# Nanobody designs against a Sphingosinicella acetyltransferase

A small alanine in a target helix, nestled among the binder's phenylalanine and serine side chains, marked this site on ribosomal-protein-alanine acetyltransferase from Sphingosinicella. Nearby lay a mostly hydrophobic surface, along with an aspartate and an arginine. All structures and binding effects described here were predicted by computation, and none was measured in a laboratory.

Target sequence: MRHYRPVMIDDVPALAALMSRAFDPQYGEGWNGSQLLGTLAMSGTRAEIAVADGVPVGFALTRLAADDCELLLIAVDPSRSGQGIGTELLKRSIDLAKHAQVRRMFLEVRTGNNAARGLYERYGFICVGQRKDYYVGENHLRFDAMTMSLTL

Starting nanobody (VHH), 124 residues: QVQLQESGGGLVQAGGSLRLSCAASEHTSNIRIVGWFRQAPGKEREFVAAIILRGGSTYYADSVKGRFTISRDNAKRTQYLQMSSLKPEDTAVYYCAAGGRRYLGYAGSFFDYWGQGTQVTVSS

Here is the predicted structure of the unmutated complex.
């Protein structure tokens, strides 16, 4: 059985472990537990977790500031890919932003991540900018990001 | 209402050590996370270290990892920040923080309670 709930502080160790599984390390997209906790300590941060059979299988992290909401990341356990978890986390993040009455959402996504870009486009995100060498991956390789925005 | 009081700040030479203490006014089992933050003049407050009390997991900002140690005496409701190999860039007001929130809702971060801060000055 799968359900979604707000992140609890006791989830943090499991979320750090999930992030190490969810992102291919070659692209430098993942966060360690200290980065996660440091961000969760900031005001305006919201986080939702997906739990399947008592096990965390995904989460999303957003930050509200003024009239904007940033979708900081969505992580899904690769063993559960293709089950609509990322889609549901995105929908919940958009709903949180609408509930908070902010004017827009934005995010960064690696330009080569076609699956994530496709998902964001289906929900109305459009490209509004580019960040050169945004991600630093393995072997000093660098990867560009797109900035995408959704008007709410 | 939890109230936090820092102590142990002061002036120290580069390379030296200092131990900060922070005591809470109440012994409630509702505290779930404790931590330390700092703010240098003209900069935003930044994360330094934290303990999630269930399980005892510790977290450190990269700038202090290997030099600072957070610890907690639950019986005394006191957290400590042991600082060693101090550098001039560690100069800041240090704040202790604590939170009893089980989960992150719409209202903000996991840290609900903040101390008044204690000055740490590291001379070159």
């Amino acid at each position: 059985m799968r359900h979604y709930r707000p992140v609890m502080i006791d989830d943090v160790p499991a979320l750090a472990a999930l992030m190490s599984r969810a992102f291919d390390p070659q692209y430098g997209e993942g966060w360690n537990g200290s980065q996660l906790l440091g961000t969760l300590a900031m005001s305006g941060t919201r986080a939702e977790i997906a739990v399947a059979d008592g096990v965390p299988v995904g989460f999303a992290l957003t930050r509200l500031a003024a009239d904007d909401c940033e979708l900081l990341l969505i992580a899904v356990d690769p063993s559960r890919s293709g089950q609509g978890i990322g889609t549901e986390l995105l929908k919940r993040s958009i709903d949180l932003a609408k509930h908070a009455q902010v004017r827009r959402m934005f995010l960064e996504v690696r330009t080569g991540n076609n699956a994530a870009r496709g998902l964001y486009e289906r929900y109305g995100f459009i490209c509004v900018g580019q960040r050169k060498d945004y991600y630093v991956g393995e072997n000093h390789l660098r990867f560009d990001a797109m900035t995408m925005s959704l008007t709410l | 209402q939890v109230q936090l009081q820092e102590s142990g700040g002061g002036l120290v030479q580069a390379g030296g050590s200092l131990r900060l203490s922070c005591a809470a006014s109440e012994h409630t089992s509702n505290i779930r996370i404790v931590g330390w933050f700092r703010q240098a003049p003209g900069k935003e407050r930044e994360f330094v270290a934290a303990i999630i009390l269930r399980g005892g997991s510790t977290y450190y900002a990269d700038s202090v990892k290997g030099r600072f140690t957070i610890s907690r005496d639950n019986a005394k409701r006191t957290q400590y920040l042991q600082m060693s190999s101090l550098k001039p860039e560690d100069t800041a007001v240090y704040y202790c923080a604590a939170g009893g929130r089980r989960y992150l809702g719409y209202a903000g971060s996991f840290f609900d309670y903040w101390g008044q801060g204690t000055q740490v000055t590291v001379s070159s």

Numbering ran sequentially along each chain, without an antibody scheme. The alanine was target Ala41. The binder's CDR1 lay on target Ile9, CDR2 reached target Asp10 and Leu37, and CDR3 spanned the surface between target Pro6 and Arg46. Each design was made from the best so far, called the template, and compared with it.

Design 1. The binder edits were serine 109 to isoleucine and phenylalanine 110 to glycine, in CDR3. The serine had hydrogen-bonded to the backbone of target Ala41, and the phenylalanine had covered target Met8, Ile9 and Leu40. The variant was predicted to bind worse and was dropped. Both new residues only grazed the target, so the missing ring, the missing hydrogen bond or both were probably responsible.

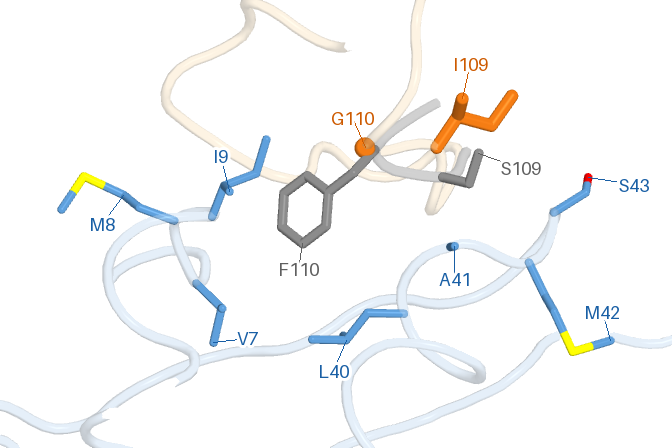
Serine 109 to isoleucine and phenylalanine 110 to glycine near target Ile9, Leu40 and Ala41, with old side chains gray, new ones orange and target residues blue. Only one of the repeated predictions is pictured each time, with dashes for its possible hydrogen bonds; the text counts only contacts that most of the models share.

Design 2. This design changed threonine 58 to arginine in CDR2 and tyrosine 103 to proline in CDR3. The threonine had made no lasting contact, while the tyrosine had rested on target Pro6 and Met8. The pair outperformed the template in the predictions and was carried forward. The proline kept the same partners, the arginine stayed free, and binder Arg102 and Tyr106 lost backbone hydrogen bonds. These contacts did not explain the gain, though proline may have stiffened the loop helpfully.

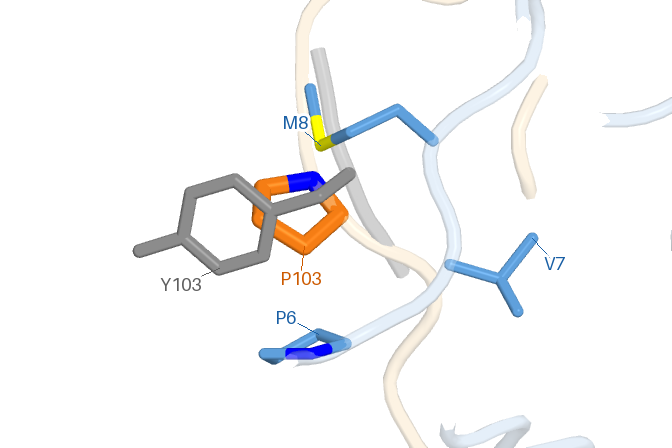
Tyrosine 103 to proline beside target Pro6, Val7 and Met8.

Design 3. The edits were arginine 32 to proline in CDR1 and tyrosine 106 to isoleucine in CDR3. The arginine had formed a salt bridge with target Asp10. The tyrosine had lain against target Gly44, Thr45, Arg46 and Leu64, hydrogen-bonding to Thr62 and the Gly44 backbone. The modelled binder now bound less readily, and the template stayed. The proline met target Ile9, but the isoleucine found no steady partner. Binder Arg101 took over the salt bridge, which made the vacated tyrosine site a plausible cause.

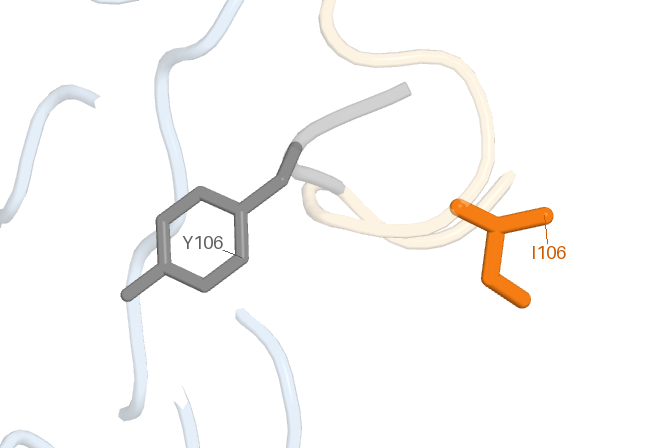
Tyrosine 106 to isoleucine, with the old binder laid onto the new pose and no target residue near enough to draw.

Design 4. Here the edits were tyrosine 59 to leucine in CDR2 and tyrosine 106 to tryptophan. The first tyrosine had covered target Val12, Gly33, Ser34 and Leu37, and the second had lain by target Arg46 and Leu64. The prediction was that this binder might well bind less avidly, so it was set aside. The tryptophan reached further, to target Cys69, Leu96, Ala97 and Ala100, while the leucine held only Leu37. Broader packing at 106 apparently could not offset the loss at 59, though neither edit was tested alone.

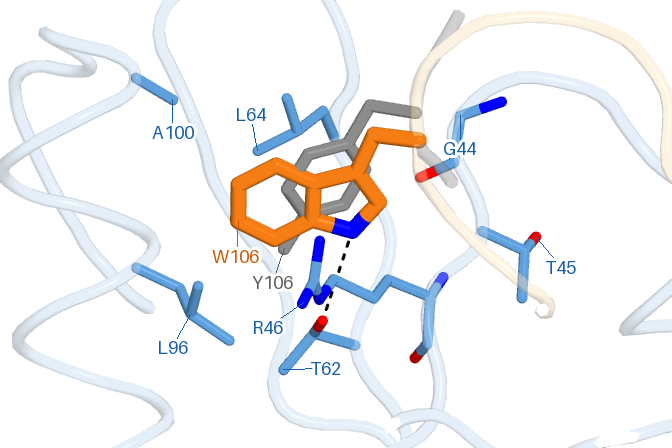
Tyrosine 106 to tryptophan among target Arg46, Thr62, Leu64 and Leu96.

Design 5. This design changed isoleucine 33 to tryptophan in CDR1 and glycine 108 to asparagine in CDR3. The isoleucine had touched target Ile9 and Leu37, and the glycine had brushed target Ser43. Predicted affinity decreased, and neither edit was kept. The tryptophan retained only Ile9, and the asparagine had no stable contact. The large ring may have fitted poorly, or the loop may have needed glycine's flexibility.

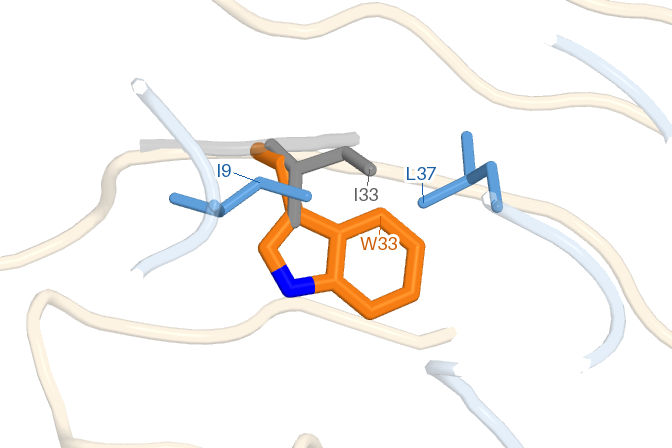
Isoleucine 33 to tryptophan beside target Ile9 and Leu37.

Design 6. The CDR3 edits were leucine 104 to glycine and phenylalanine 111 to tyrosine. The leucine had contacted target Leu40, Thr45, Arg46 and Ala47 and shared a backbone hydrogen bond with Val7, while the phenylalanine had sat on target Ala41. The variant was a keeper, predicted to bind better, and became the template. The glycine only skimmed Thr45, and the tyrosine stayed on Ala41. Binder Tyr106 gained target Ala100, and binder Ser109 regained its bond to Ala41, suggesting that the loop had settled more favorably.

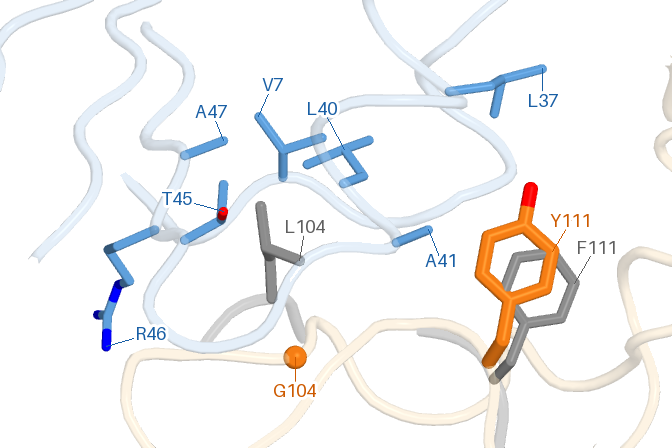
Leucine 104 to glycine and phenylalanine 111 to tyrosine near target Leu40, Ala41 and Thr45.

Design 7. The edits were proline 103 to valine and tyrosine 106 to aspartate. The proline had rested on target Pro6 and Met8, and the tyrosine's patch by now extended to target Leu96 and Ala100. In computed binding, the pair underperformed the template and was discarded. The valine lost both partners, and the aspartate scarcely reached target Arg46. A possible charge attraction seemed a poor exchange for the lost packing.

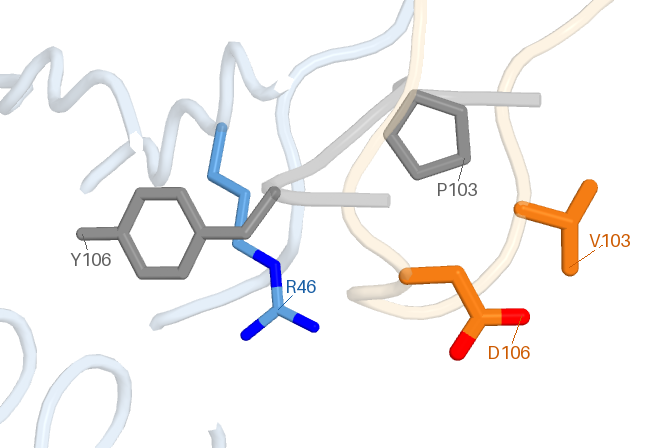
Proline 103 to valine and tyrosine 106 to aspartate with target Arg46, the old binder laid onto the new pose.

Design 8. This design changed tyrosine 59 to histidine and, in CDR3, glycine 100 to glutamine. The tyrosine had lain across target Gly33, Ser34 and Leu37, and the glycine had grazed target Ile9. The binder was now predicted to bind far less readily, and the template stood. The histidine kept only Leu37, as leucine had, and the glutamine held nothing. Poorer coverage of that target helix was a likely cost, perhaps compounded by the loss of glycine.

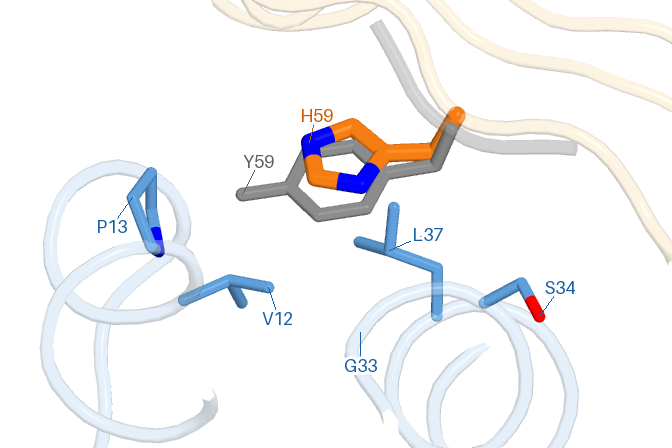
Tyrosine 59 to histidine beside target Gly33, Ser34 and Leu37.

Design 9. The edits were tyrosine 106 to leucine and serine 109 to aspartate. The tyrosine had occupied the patch around target Leu64, and the serine had bonded to the backbone of target Ala41. With these edits the binder was expected to bind less avidly, and they were dropped. The leucine barely reached target Arg46, and the aspartate lost contact. A charged aspartate side chain cannot donate serine's hydrogen bond, which may have added to the cost of lost packing.

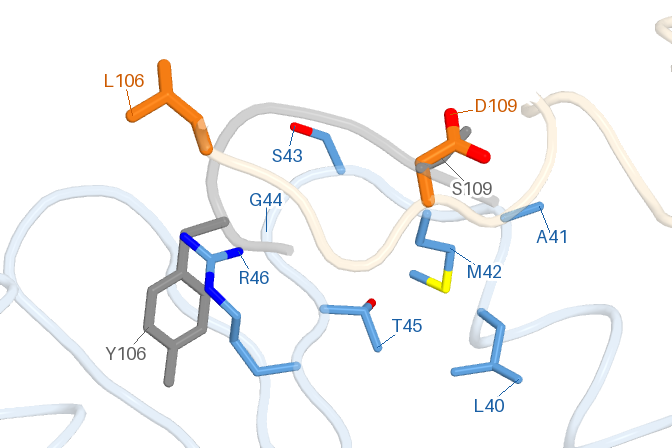
Tyrosine 106 to leucine and serine 109 to aspartate near target Ala41, Gly44 and Arg46.

Design 10. Here the edits were arginine 32 to leucine and tyrosine 106 to glycine. In this template the arginine had leaned on target Ile9, and the tyrosine had spanned target Gly44 to Arg46 and the Leu64 patch. Predicted affinity roughly held, and the template was retained. The leucine kept Ile9. New hydrogen bonds involving backbone joined binder Gly106 to target Arg46, binder Gly104 to target Val7, and binder Tyr111 to target Leu37. Together with a salt bridge from binder Arg54 to target Asp10, they probably compensated for the ring.

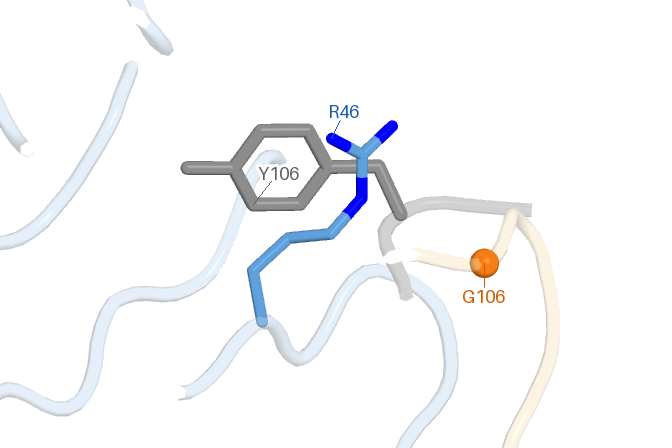
Tyrosine 106 to glycine with target Arg46, the old binder laid onto the new pose.

Design 11. This design changed proline 103 to valine and glycine 105 to valine. The proline had touched target Pro6 and Met8, while the glycine had skimmed target Gly44, Thr45 and Arg46. The variant was computed to bind worse and was dropped. Val105 gained packing on target Arg46 and Leu96, but Val103 again lost contact, and binder Phe110 left target Val7 and Met8. Those losses seemed to outweigh the gain.

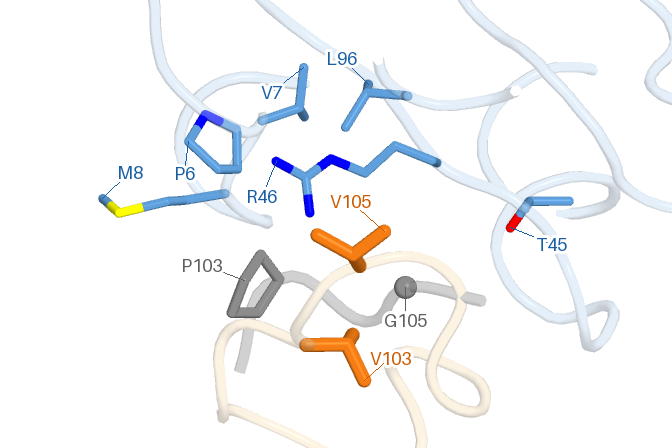
Proline 103 to valine and glycine 105 to valine near target Pro6, Met8, Arg46 and Leu96.

Design 12. The edits were glycine 100 to tryptophan and tyrosine 106 to valine. The glycine had brushed target Ile9, and the tyrosine had covered its patch while bonding to target Thr62. The pair fell short of the template in predicted binding and was not kept. Despite its size, the tryptophan still only brushed Ile9, and the valine held just target Arg46. The added bulk apparently bought nothing to replace the tyrosine's contacts.

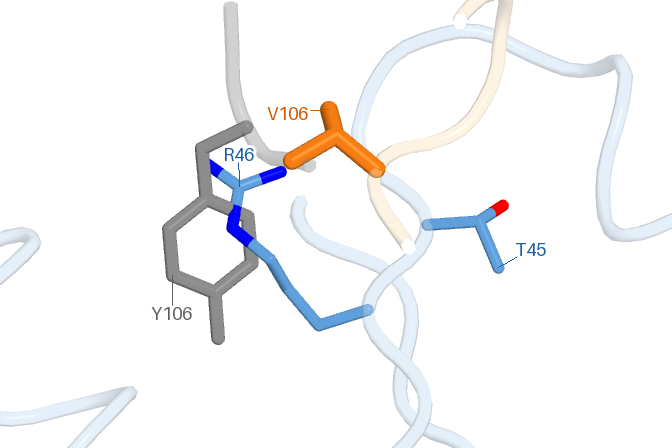
Tyrosine 106 to valine with target Thr45 and Arg46, the old binder laid onto the new pose.

Design 13. This design changed arginine 32 to tyrosine and, in CDR2, isoleucine 52 to phenylalanine. The arginine had touched target Ile9, and the isoleucine target Val12 and Pro13. The modelled binder bound about as before, so the template stayed. The tyrosine met target Asp10, and the phenylalanine added target Ile9, Asp10 and Leu37. Binder Tyr106 and Ser109 lost hydrogen bonds to the target backbone, which may have cancelled the benefit.

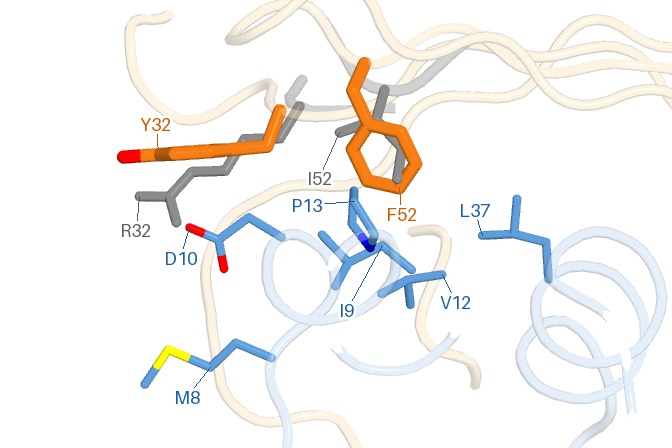
Arginine 32 to tyrosine and isoleucine 52 to phenylalanine near target Ile9, Asp10, Val12 and Pro13.

Design 14. The CDR3 edits were glycine 100 to phenylalanine and arginine 101 to proline. The old residues had lightly touched target Ile9 and Met8, respectively. The prediction suggested less avid binding, and the edits were set aside. Both new residues only grazed Ile9, while binder Tyr106 lost its hydrogen bonds to target Gly44 and Thr62. The edits may have disturbed the loop further along.

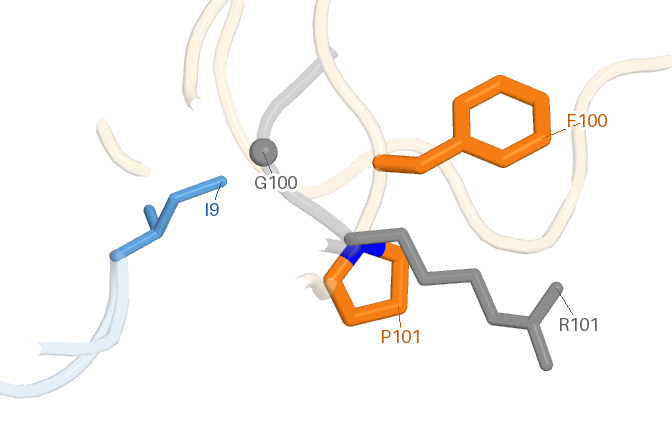
Glycine 100 to phenylalanine and arginine 101 to proline beside target Ile9.

Design 15. The edits were arginine 54 to methionine in CDR2 and tyrosine 106 to methionine. The arginine had lain against target Asp10, and the tyrosine against the patch around target Leu64. Computed affinity held about level, leaving the template in place. Met54 kept Asp10, whereas Met106 hardly touched the target. As in design 10, hydrogen bonds appeared to target Val7, Leu37 and Arg46, and they plausibly made up for the ring.

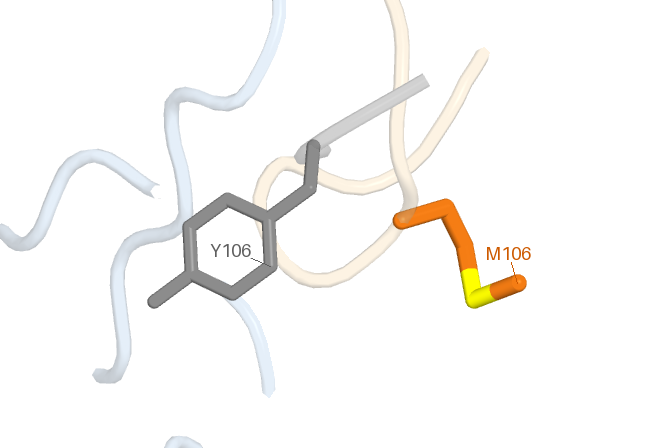
Tyrosine 106 to methionine, with the old binder laid onto the new pose and no target residue near enough to draw.

Design 16. This design changed glycine 104 to arginine and tyrosine 111 to serine. The glycine had skimmed target Thr45, and the tyrosine had covered target Ala41. The variant was predicted to bind worse and was dropped. The arginine hydrogen-bonded to Thr45 and the backbone of target Leu40 and Met42, but Ser111 lost contact and binder Ser109 lost its bond to Ala41. Loosening the hold on that alanine, or restoring bulk at 104, probably cost more than the new bonds returned.

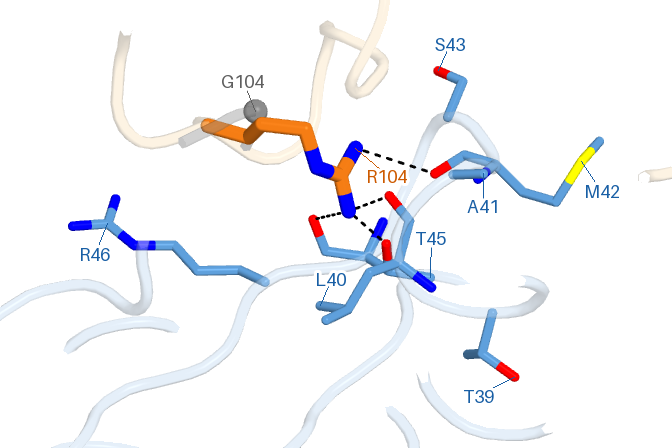
Glycine 104 to arginine near target Leu40, Met42 and Thr45.

Design 17. The edits were arginine 54 to glutamine and, in CDR3, arginine 102 to lysine. The first arginine had rested on target Asp10, and the second had grazed target Met8. The pair roughly matched the template in the predictions and was not adopted. Each new residue touched the same partner lightly, suggesting that neither arginine was essential.

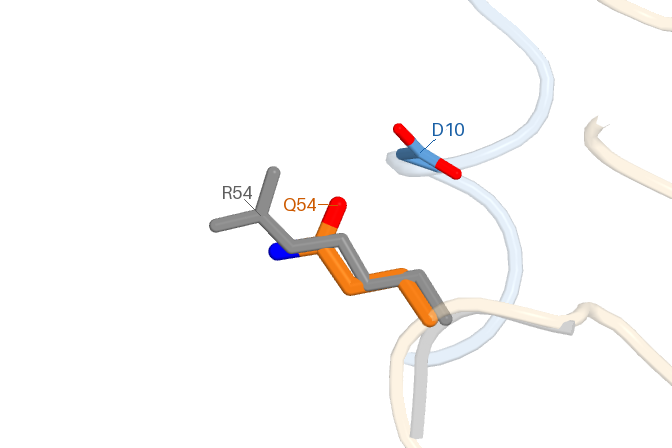
Arginine 54 to glutamine beside target Asp10.

Design 18. This design changed isoleucine 33 to alanine and arginine 101 to proline. The isoleucine had contacted target Ile9 and Leu37, and the arginine had brushed target Met8. The binder was now predicted to bind more readily, and both edits were kept. The alanine retained Ile9, and the proline still only brushed Met8. Binder Arg32 and Ile52 gained target Asp10, and the binder's framework Arg45 bonded to the backbone of target Ala41, although some packing was lost elsewhere. A smaller side chain and a stiffer loop may have let the binder reseat. Proline 101 had also appeared in design 14, so any benefit from it seemed to depend on context.

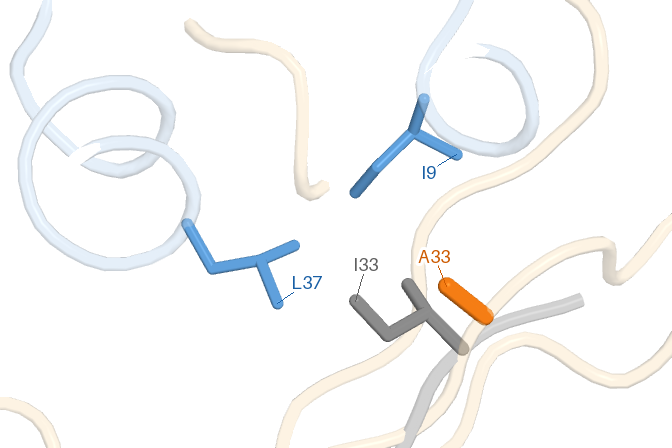
Isoleucine 33 to alanine beside target Ile9 and Leu37.

Design 18 was the best overall, predicted to bind far better than the start, with a confidently modelled interface. It carried isoleucine 33 to alanine, threonine 58 to arginine, arginine 101 to proline, tyrosine 103 to proline, leucine 104 to glycine and phenylalanine 111 to tyrosine.

Final sequence: QVQLQESGGGLVQAGGSLRLSCAASEHTSNIRAVGWFRQAPGKEREFVAAIILRGGSRYYADSVKGRFTISRDNAKRTQYLQMSSLKPEDTAVYYCAAGGPRPGGYAGSFYDYWGQGTQVTVSS

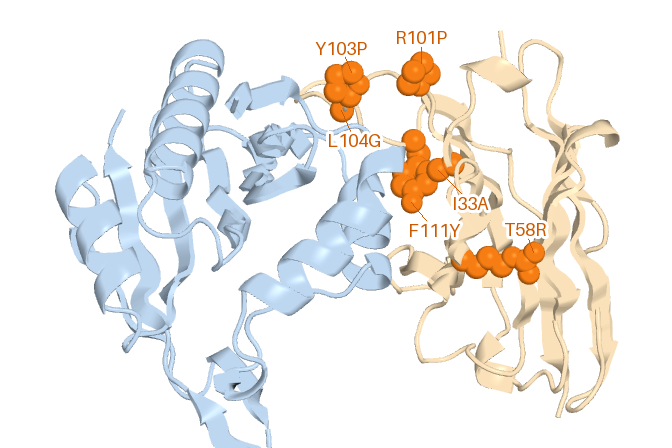
The final complex, with the target pale blue, the binder pale orange and side chains that differ from the start as orange spheres.

The predictions favored aromatic cover for the target's hydrophobic surface: binder Tyr59 on target Gly33 and Leu37, binder Phe110 on target Met8, Ile9 and Leu40, and binder Tyr111 on target Ala41, with the binder's small, polar Ser109 alongside. They also favored small binder residues at 33, 100, 104, 105 and 108, and proline at 103. Because edits came in pairs, these preferences remained inferences.

Binder Tyr106 suited the patch around target Arg46 and Leu64, and was replaced without predicted loss only when new backbone hydrogen bonds appeared. Binder Arg32 and Arg54 ended in salt bridges with target Asp10, yet each had tolerated uncharged replacements. The predictions went against designs with leucine or histidine at 59, valine at 103, aspartate or a branched aliphatic residue at 106 or 109, bulk at the small positions, or no ring at 110 or 111.